The surface this nanobody covers on its target, a bacterial MPN domain-containing protein, is built from a helix and the loops beside it. The helix presents both oily and charged side chains, while the loops offer tryptophan rings and exposed backbone.

The target sequence: MSAILHLPLPVLDALRAVAHAGYPHETCGLLIGQREEPQYCRVHSMHPARNLNRERARDRYELDPADYLAAEQAARDAGLDVVGVWHTHPDHPAVPSETDRAAAWEGWSYLILSVNRDGVAAVKSWRLSGDVFEEEELES

The starting nanobody: QVQLVESGGGLVQAEGSLRLSCLVSGDDFSLALVGWYRQAPGKQREFVARITFRGFTKYADSVRGRFTISKDNSKKTLYLQMGSLQPEDTAVYYCRLGLFGAYWGQGTQVTVSS

Here is the predicted structure of the unmutated complex.
């Protein structure tokens, strides 16, 4: 049974804007929401984070732990959780790399936005199932 | 630089208990996402449990209700209390730290005899 990530249009629009504005650099952040069922997660908002990888991300991104903590606190203040991570792939498909897989935590959604000079070309979401990323269905 | 050292593994009979510890050397333990994984012979490494900075936990279904993850930020130590152990819990247990660029310990062997 495929997992579903509910991503409201206002959140998706904000993500597309941040992704395009950050091109050609990789940008990243947290997703704040609530996992309502094992196979269903509702996103309420996103929280941008600094990407510590200043050397042109061949390894993609290094999300600042301080921004993670800020997002966790914001989520708790709202009665929610951090449910995932988003990041961009400048000029590359919205599929996870081996580095993304190695860094993934079980139970989180990994939203990837493929972005180029003209804007966001694709948005896909992934969850780790055992050792393998499986694509989640996006719902808005 | 971050190093993780697991301890507390060993041989235990089925239905027994063990407590694993992971001592973390480094600057940001209190800011980190930390957890436990395990790898049985011939199998892929699998998730066991994690705990967030603020103490929120998640468990693999296979261990829910039997294992308890906890941490002590002042001692920079992550714990895994394992109860009701079964032979299928036999594995090398690894601690993991980091949101990205995960750091891994060398592992500690847990063997559950029937």
């Amino acid at each position: 049974m495929s997992a579903i990530l509910h991503l409201p249009l206002p959140v998706l629009d904000a993500l597309r804007a941040v992704a395009h504005a950050g091109y050609p650099h990789e940008t990243c952040g947290l997703l704040i929401g609530q996992r309502e069922e094992p196979q269903y997660c509702r996103v309420h908002s996103m929280h941008p984070a600094r990407n510590l990888n200043r050397e042109r991300a061949r390894d993609r991104y290094e999300l600042d732990p301080a921004d993670y903590l800020a997002a966790e606190q914001a989520a708790r203040d709202a009665g929610l959780d951090v449910v995932g991570v988003w990041h961009t792939h400048p000029d590359h498909p919205a599929v996870p790399s081996e580095t993304d897989r190695a860094a993934a935590w079980e139970g989180w959604s990994y939203l990837i936005l493929s972005v180029n000079r003209d804007g966001v070309a694709a948005v896909k979401s992934w969850r780790l199932s055992g050792d393998v990323f499986e694509e989640e269905e996006l719902e808005s | 630089q971050v190093q993780l050292v697991e301890s507390g593994g060993g041989l235990v009979q089925a239905e027994g208990s063990l407590r694993l510890s992971c001592l973390v050397s480094g600057d940001d333990f209190s800011l980190a996402l930390v957890g436990w994984y395990r790898q049985a012979p011939g199998k892929q490494r699998e998730f066991v449990a994690r705990i967030t900075f603020r103490g929120f936990t998640k468990y693999a279904d296979s261990v829910r209700g039997r294992f308890t993850i906890s941490k002590d930020n002042s001692k920079k130590t992550l714990y895994l209390q394992m109860g009701s152990l079964q032979p299928e819990d036999t594995a090398v247990y690894y601690c993991r730290l980091g949101l990205f660029g995960a750091y891994w310990g060398q592992g500690t062997q847990v063997t559950v005899s029937s």

Both chains are numbered sequentially, with no antibody numbering scheme, and every mutation is in the binder. The structures and the shifts toward stronger or weaker binding are all computed, and none has been checked by experiment.

What does R54L do in CDR2? It strengthens predicted binding. The arginine lies against the target's E72, and the leucine keeps that contact, reaches target Q73 and hydrogen bonds to E72 through its backbone. A compact, nonpolar side chain may settle more closely against this helix. R54L is carried forward.

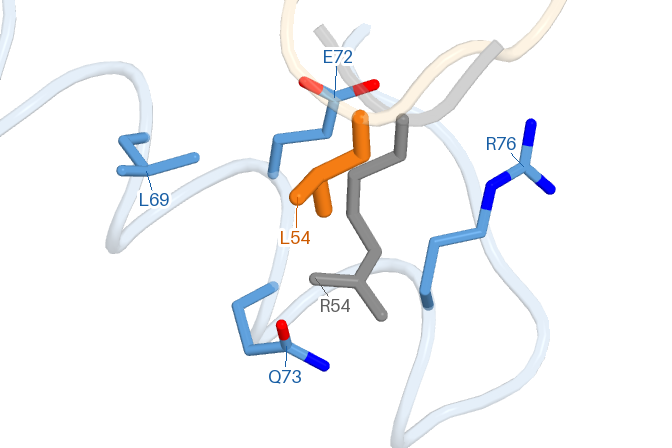
R54L near target L69, E72, Q73 and R76, with the old side chain gray, the new one orange and target residues blue. Only one of the repeated predictions is pictured each time, with dashes for its possible hydrogen bonds; the text counts only contacts that most of the models share.

How does T52H/G98S fare? Predicted binding is much weaker, and the variant has no reliable docked position. Beforehand, T52 in CDR2 hydrogen bonds to target E72, and the backbone of G98 in CDR3 bonds to target W105. Either site could be short of room for a larger residue, but the pair cannot tell us which. Both mutations are dropped.

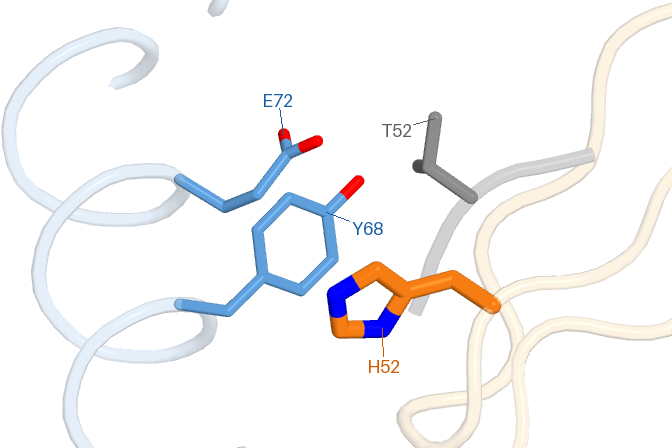
T52H beside target Y68 and E72.

What about G35Q/F53W? Predicted binding falls sharply, and again the placement is too uncertain to read new contacts. In the best design so far, G35 in CDR1 just grazes target W105, while F53 in CDR2 rests on target L69. Both mutations add bulk, so crowding is a plausible cause, and neither is kept.

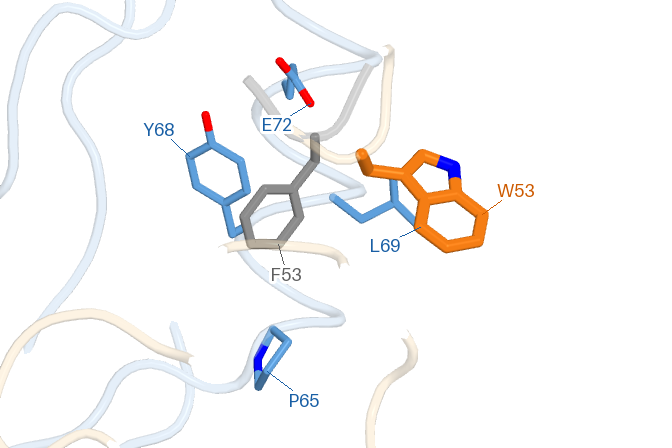
F53W with target P65, Y68, L69 and E72.

And F53A by itself? Predicted binding is about the same. Alanine only brushes target L69 and E72, while the binder's framework residues Y37 and Q44 pick up contacts with target W105 and D131, respectively. The phenyl ring appears dispensable, though with no gain from removing it, F53 stays for now.

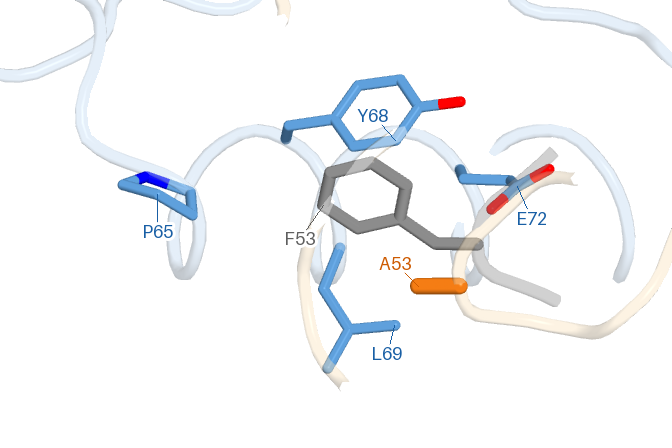
F53A with target P65, Y68, L69 and E72.

Does A32L in CDR1 make a difference? Yes, predicted binding is stronger. Alanine has no lasting contact with the target, whereas leucine reaches P65, Y68 and L69 on the helix. The binder's F29 also comes to rest on P65. Covering this nonpolar patch with a nonpolar side chain probably explains the gain, and A32L joins the design.

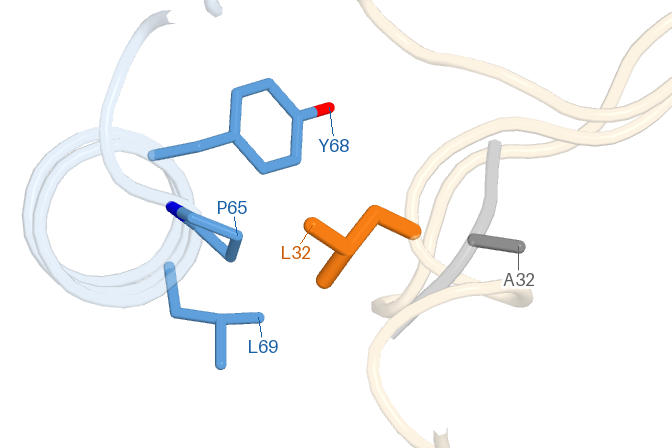
A32L next to target P65, Y68 and L69.

What happens with A102V in CDR3? Predicted binding is essentially unchanged. Valine touches target A103, which the alanine does not steadily reach, but the binder's R50 loses its hydrogen bond to the backbone of target E106. The two effects may cancel, and the binder keeps its alanine.

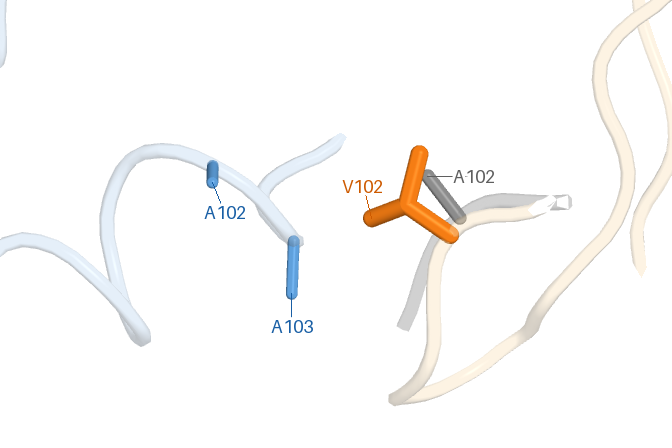
The binder's A102V near target A102 and A103.

How does the design respond to L33P in CDR1? Predicted binding becomes far weaker. Leucine sits against target W105 and W108, while proline touches Y68 and W105. The neighbors shift too: binder L31 gains target P65, but F29 loses it, and L32 leaves Y68 and L69. Proline restricts the backbone, so in this design it may pull the loop out of a useful shape. The mutation is set aside.

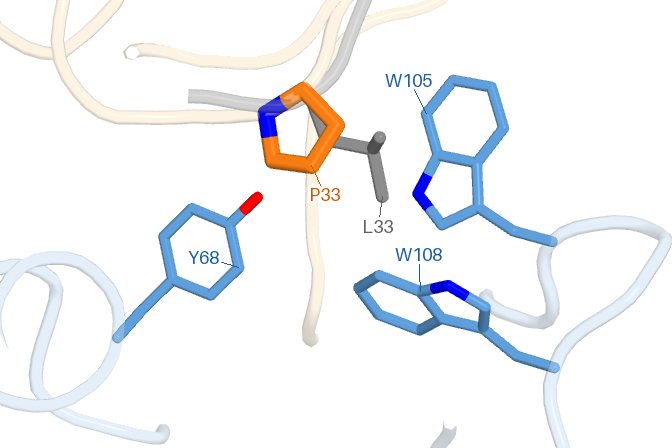
L33P among target Y68, W105 and W108.

What if the change is L33P/F100S? Predicted binding is about level with the best design so far. Proline again trades target W108 for Y68, and binder L32 loses the same helix contacts. In CDR3, F100 lies against target Y61 and L63, while serine keeps Y61 and hydrogen bonds to the L63 backbone. Since L33P alone does so much worse, F100S appears to make up the loss. The pair still brings no net gain and is not adopted.

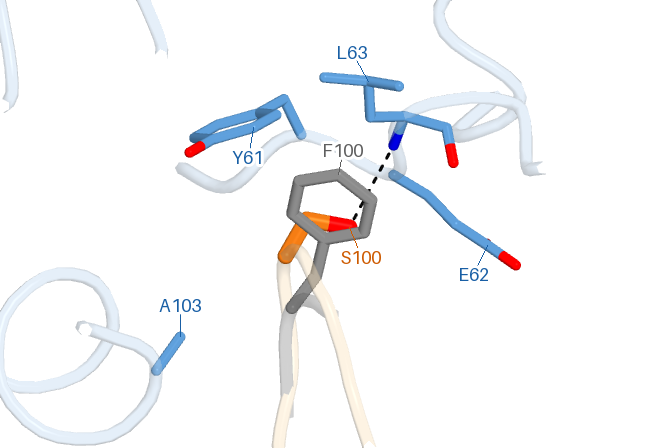
F100S with target Y61, E62, L63 and A103.

Where does F53A/F100S lead? To stronger predicted binding. Binder position 53 gives up its contact with target L69 and makes a backbone hydrogen bond to E72, while the binder's L54 takes up L69. S100 stays against target Y61 and bonds to the backbone of both Y61 and L63, which a phenyl ring cannot do. The earlier variants point to serine as the likelier contributor, although the mutations may cooperate. Both are carried forward.

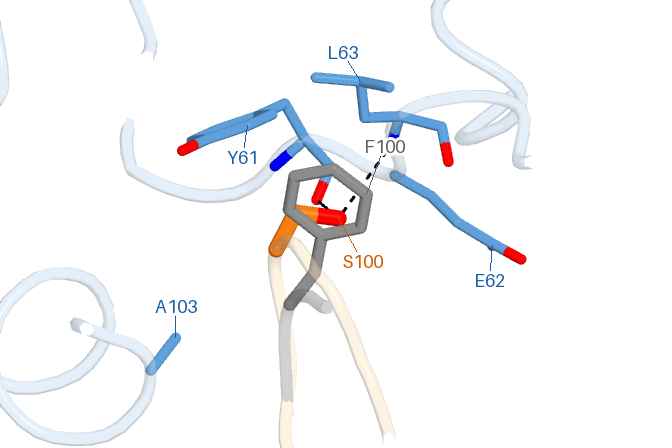
F100S, from the F53A/F100S variant, with target Y61, E62, L63 and A103.

What comes of L99Y/S100F in CDR3? Predicted binding weakens. L99 touches target Y68 and W108, whereas tyrosine touches P65 and Y68 and loses the tryptophan. Phenylalanine at 100 still meets target Y61 but gives up serine's hydrogen bonds to the backbone. Either loss could matter, and the design retains L99 and S100.

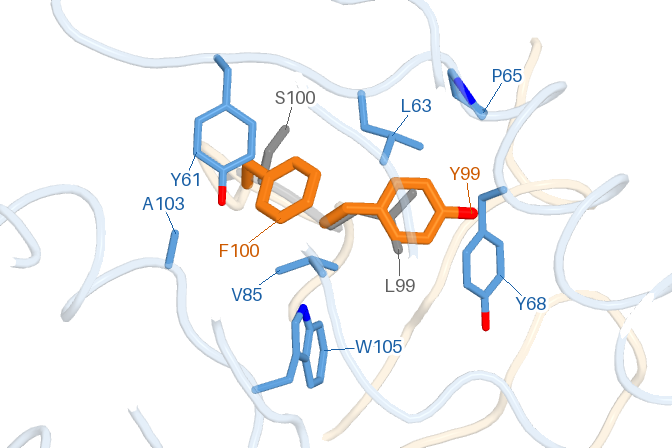
L99Y/S100F amid target Y61, L63, P65, Y68, V85, A103 and W105.

Does L31I in CDR1 matter? Hardly, as predicted binding stays about where it is. Leucine and isoleucine both lie against target P65 and L69, and an added contact between binder L99 and P65 brings no clear benefit. This spot seems to accept either shape, so leucine remains.

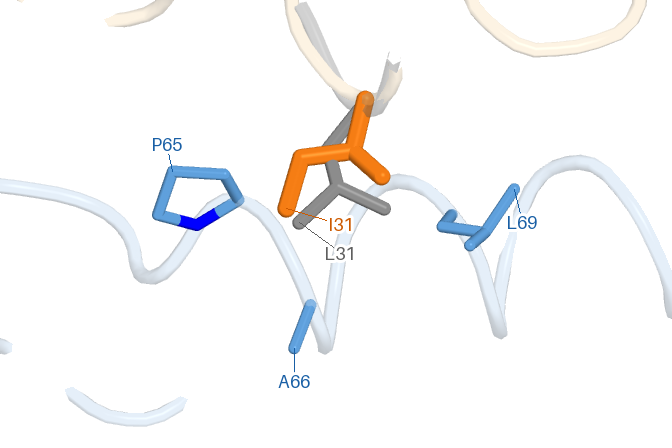
L31I beside target P65, A66 and L69.

What is the effect of R96N/S100D in CDR3? Predicted binding drops steeply, with no dependable model of the complex. The binder's R96 normally lies along target W105 and hydrogen bonds to the backbone of A103 and A104, a reach asparagine is probably too short to match. Aspartate at 100 brings a negative charge to where serine bonds with the backbone of target Y61 and L63, and carbonyl oxygens there could repel it. The causes cannot be separated, and both mutations are discarded.

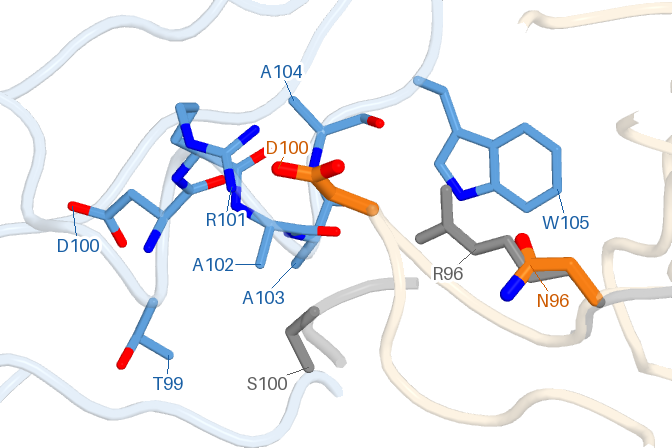
R96N/S100D laid onto the earlier design's pose, with target T99, D100, R101, A102, A103, A104 and W105.

And S100T? Predicted binding holds steady. Threonine preserves the hydrogen bonds to the backbone of target Y61 and L63 and adds some nonpolar contact with L63. This suggests that the hydroxyl is the useful feature and the extra methyl is merely tolerated. Serine stays.

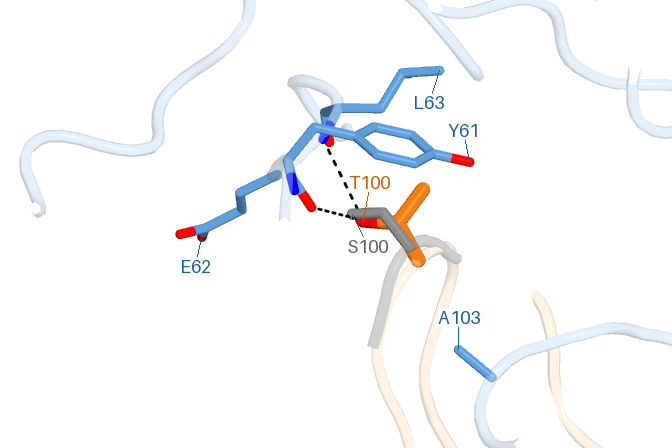
S100T with target Y61, E62, L63 and A103.

How does D28L/F56V turn out? Predicted binding is stronger. In CDR1, D28 has no consistent target contact, and leucine only skims target P65. In CDR2, F56 leans on target R76, while valine makes just a faint contact with E72.

Other binder residues adjust: L54 takes over target R76, L33 reaches Y68, and the A53 backbone bonds to Y68. Meanwhile, binder R50 and G98 lose their hydrogen bonds to target E106 and W105, respectively. A closer fit along the helix may be responsible, but these mixed changes do not clearly explain the gain. Both mutations are kept.

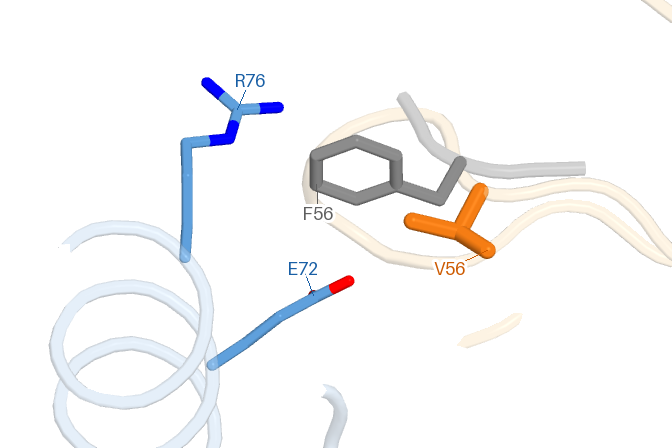
F56V near target E72 and R76.

What does L33R/V56R bring? Weaker predicted binding. Arginine at 33 touches the same target residues as leucine, Y68, W105 and W108, and arginine at 56 forms a salt bridge with target D81. However, binder T52 loses its hydrogen bond to target E72, and the A53 backbone loses its bonds to Y68 and E72. Loosening CDR2, or placing a charge in an aromatic groove, may cost more than the salt bridge returns. Neither arginine is retained.

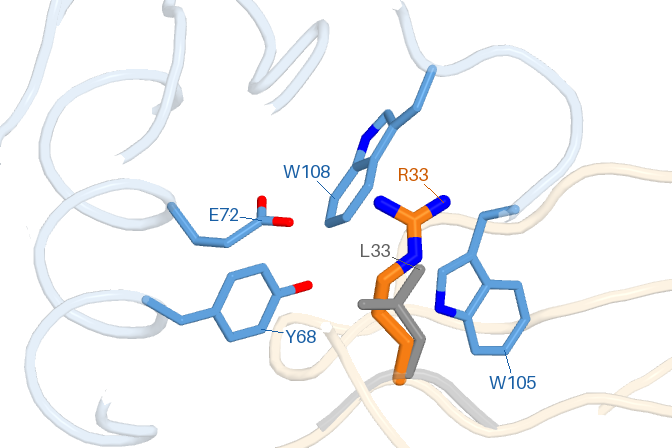
L33R with target Y68, E72, W105 and W108.

What about L33P/L99I? Predicted binding strengthens, and the pair is kept. Proline matches leucine's contacts with target Y68, W105 and W108, and isoleucine likewise holds L63, Y68 and W108. Binder L28 settles onto target P65, and the framework's Y37 and F47 meet W105, although A53 loses its bond to Y68.

Unlike in the earlier proline variants, P33 reaches target W108 and binder L32 stays on Y68. The effect of proline seems to depend on the surrounding residues, and neither mutation can be credited alone.

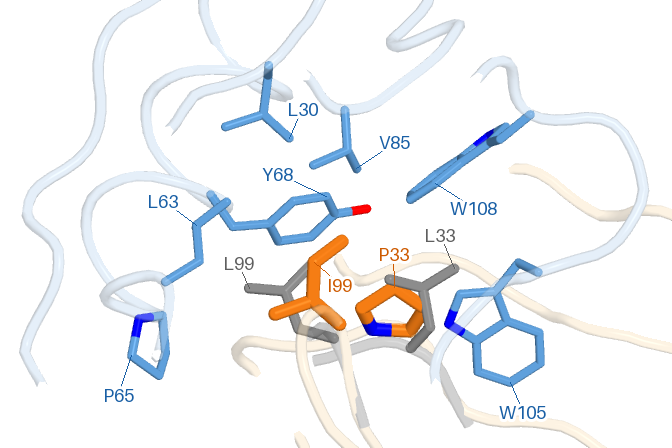
L33P/L99I among target L30, L63, P65, Y68, V85, W105 and W108.

That variant is the best overall, with a confidently modelled interface and far stronger predicted binding than the start. It carries D28L/A32L/L33P/F53A/R54L/F56V/L99I/F100S.

Its sequence: QVQLVESGGGLVQAEGSLRLSCLVSGDLFSLLPVGWYRQAPGKQREFVARITALGVTKYADSVRGRFTISKDNSKKTLYLQMGSLQPEDTAVYYCRLGISGAYWGQGTQVTVSS

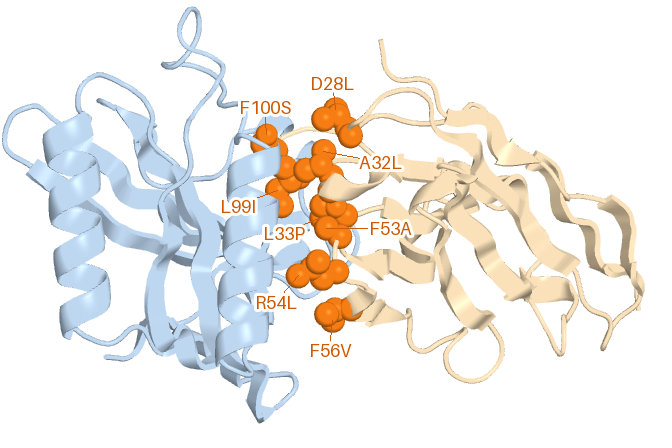
The final complex, with the target pale blue, the binder pale orange and side chains that differ from the start as orange spheres.

Against this target, the predictions favor medium-sized nonpolar side chains along the helix: leucine at binder position 32 over target P65 and Y68, leucine or isoleucine at 31, and leucine at 54 across target L69, E72, Q73 and R76. The groove formed by target Y68, W105 and W108 suits aliphatic residues at binder positions 33 and 99, while binder Y37, F47 and R50 flank W105.

On the polar side, the predictions favor serine or threonine at binder position 100, facing the backbone of target Y61 and L63. They also support retaining binder T52 and the backbone of 53 and 54 at target E72, R96 at the backbone of target A103 and A104, and G98 at target W105. Aromatic rings at binder positions 53 and 56 appear unnecessary.

The changes to avoid are known mostly from paired mutations, so each is only a suspect: extra bulk at binder positions 35, 52, 53, 98 or 99, a shorter residue at 96, phenylalanine or aspartate at 100, and arginine at 33 or 56. Proline at 33 is favored only in the right company, as in the final design, with I99 and S100 alongside it.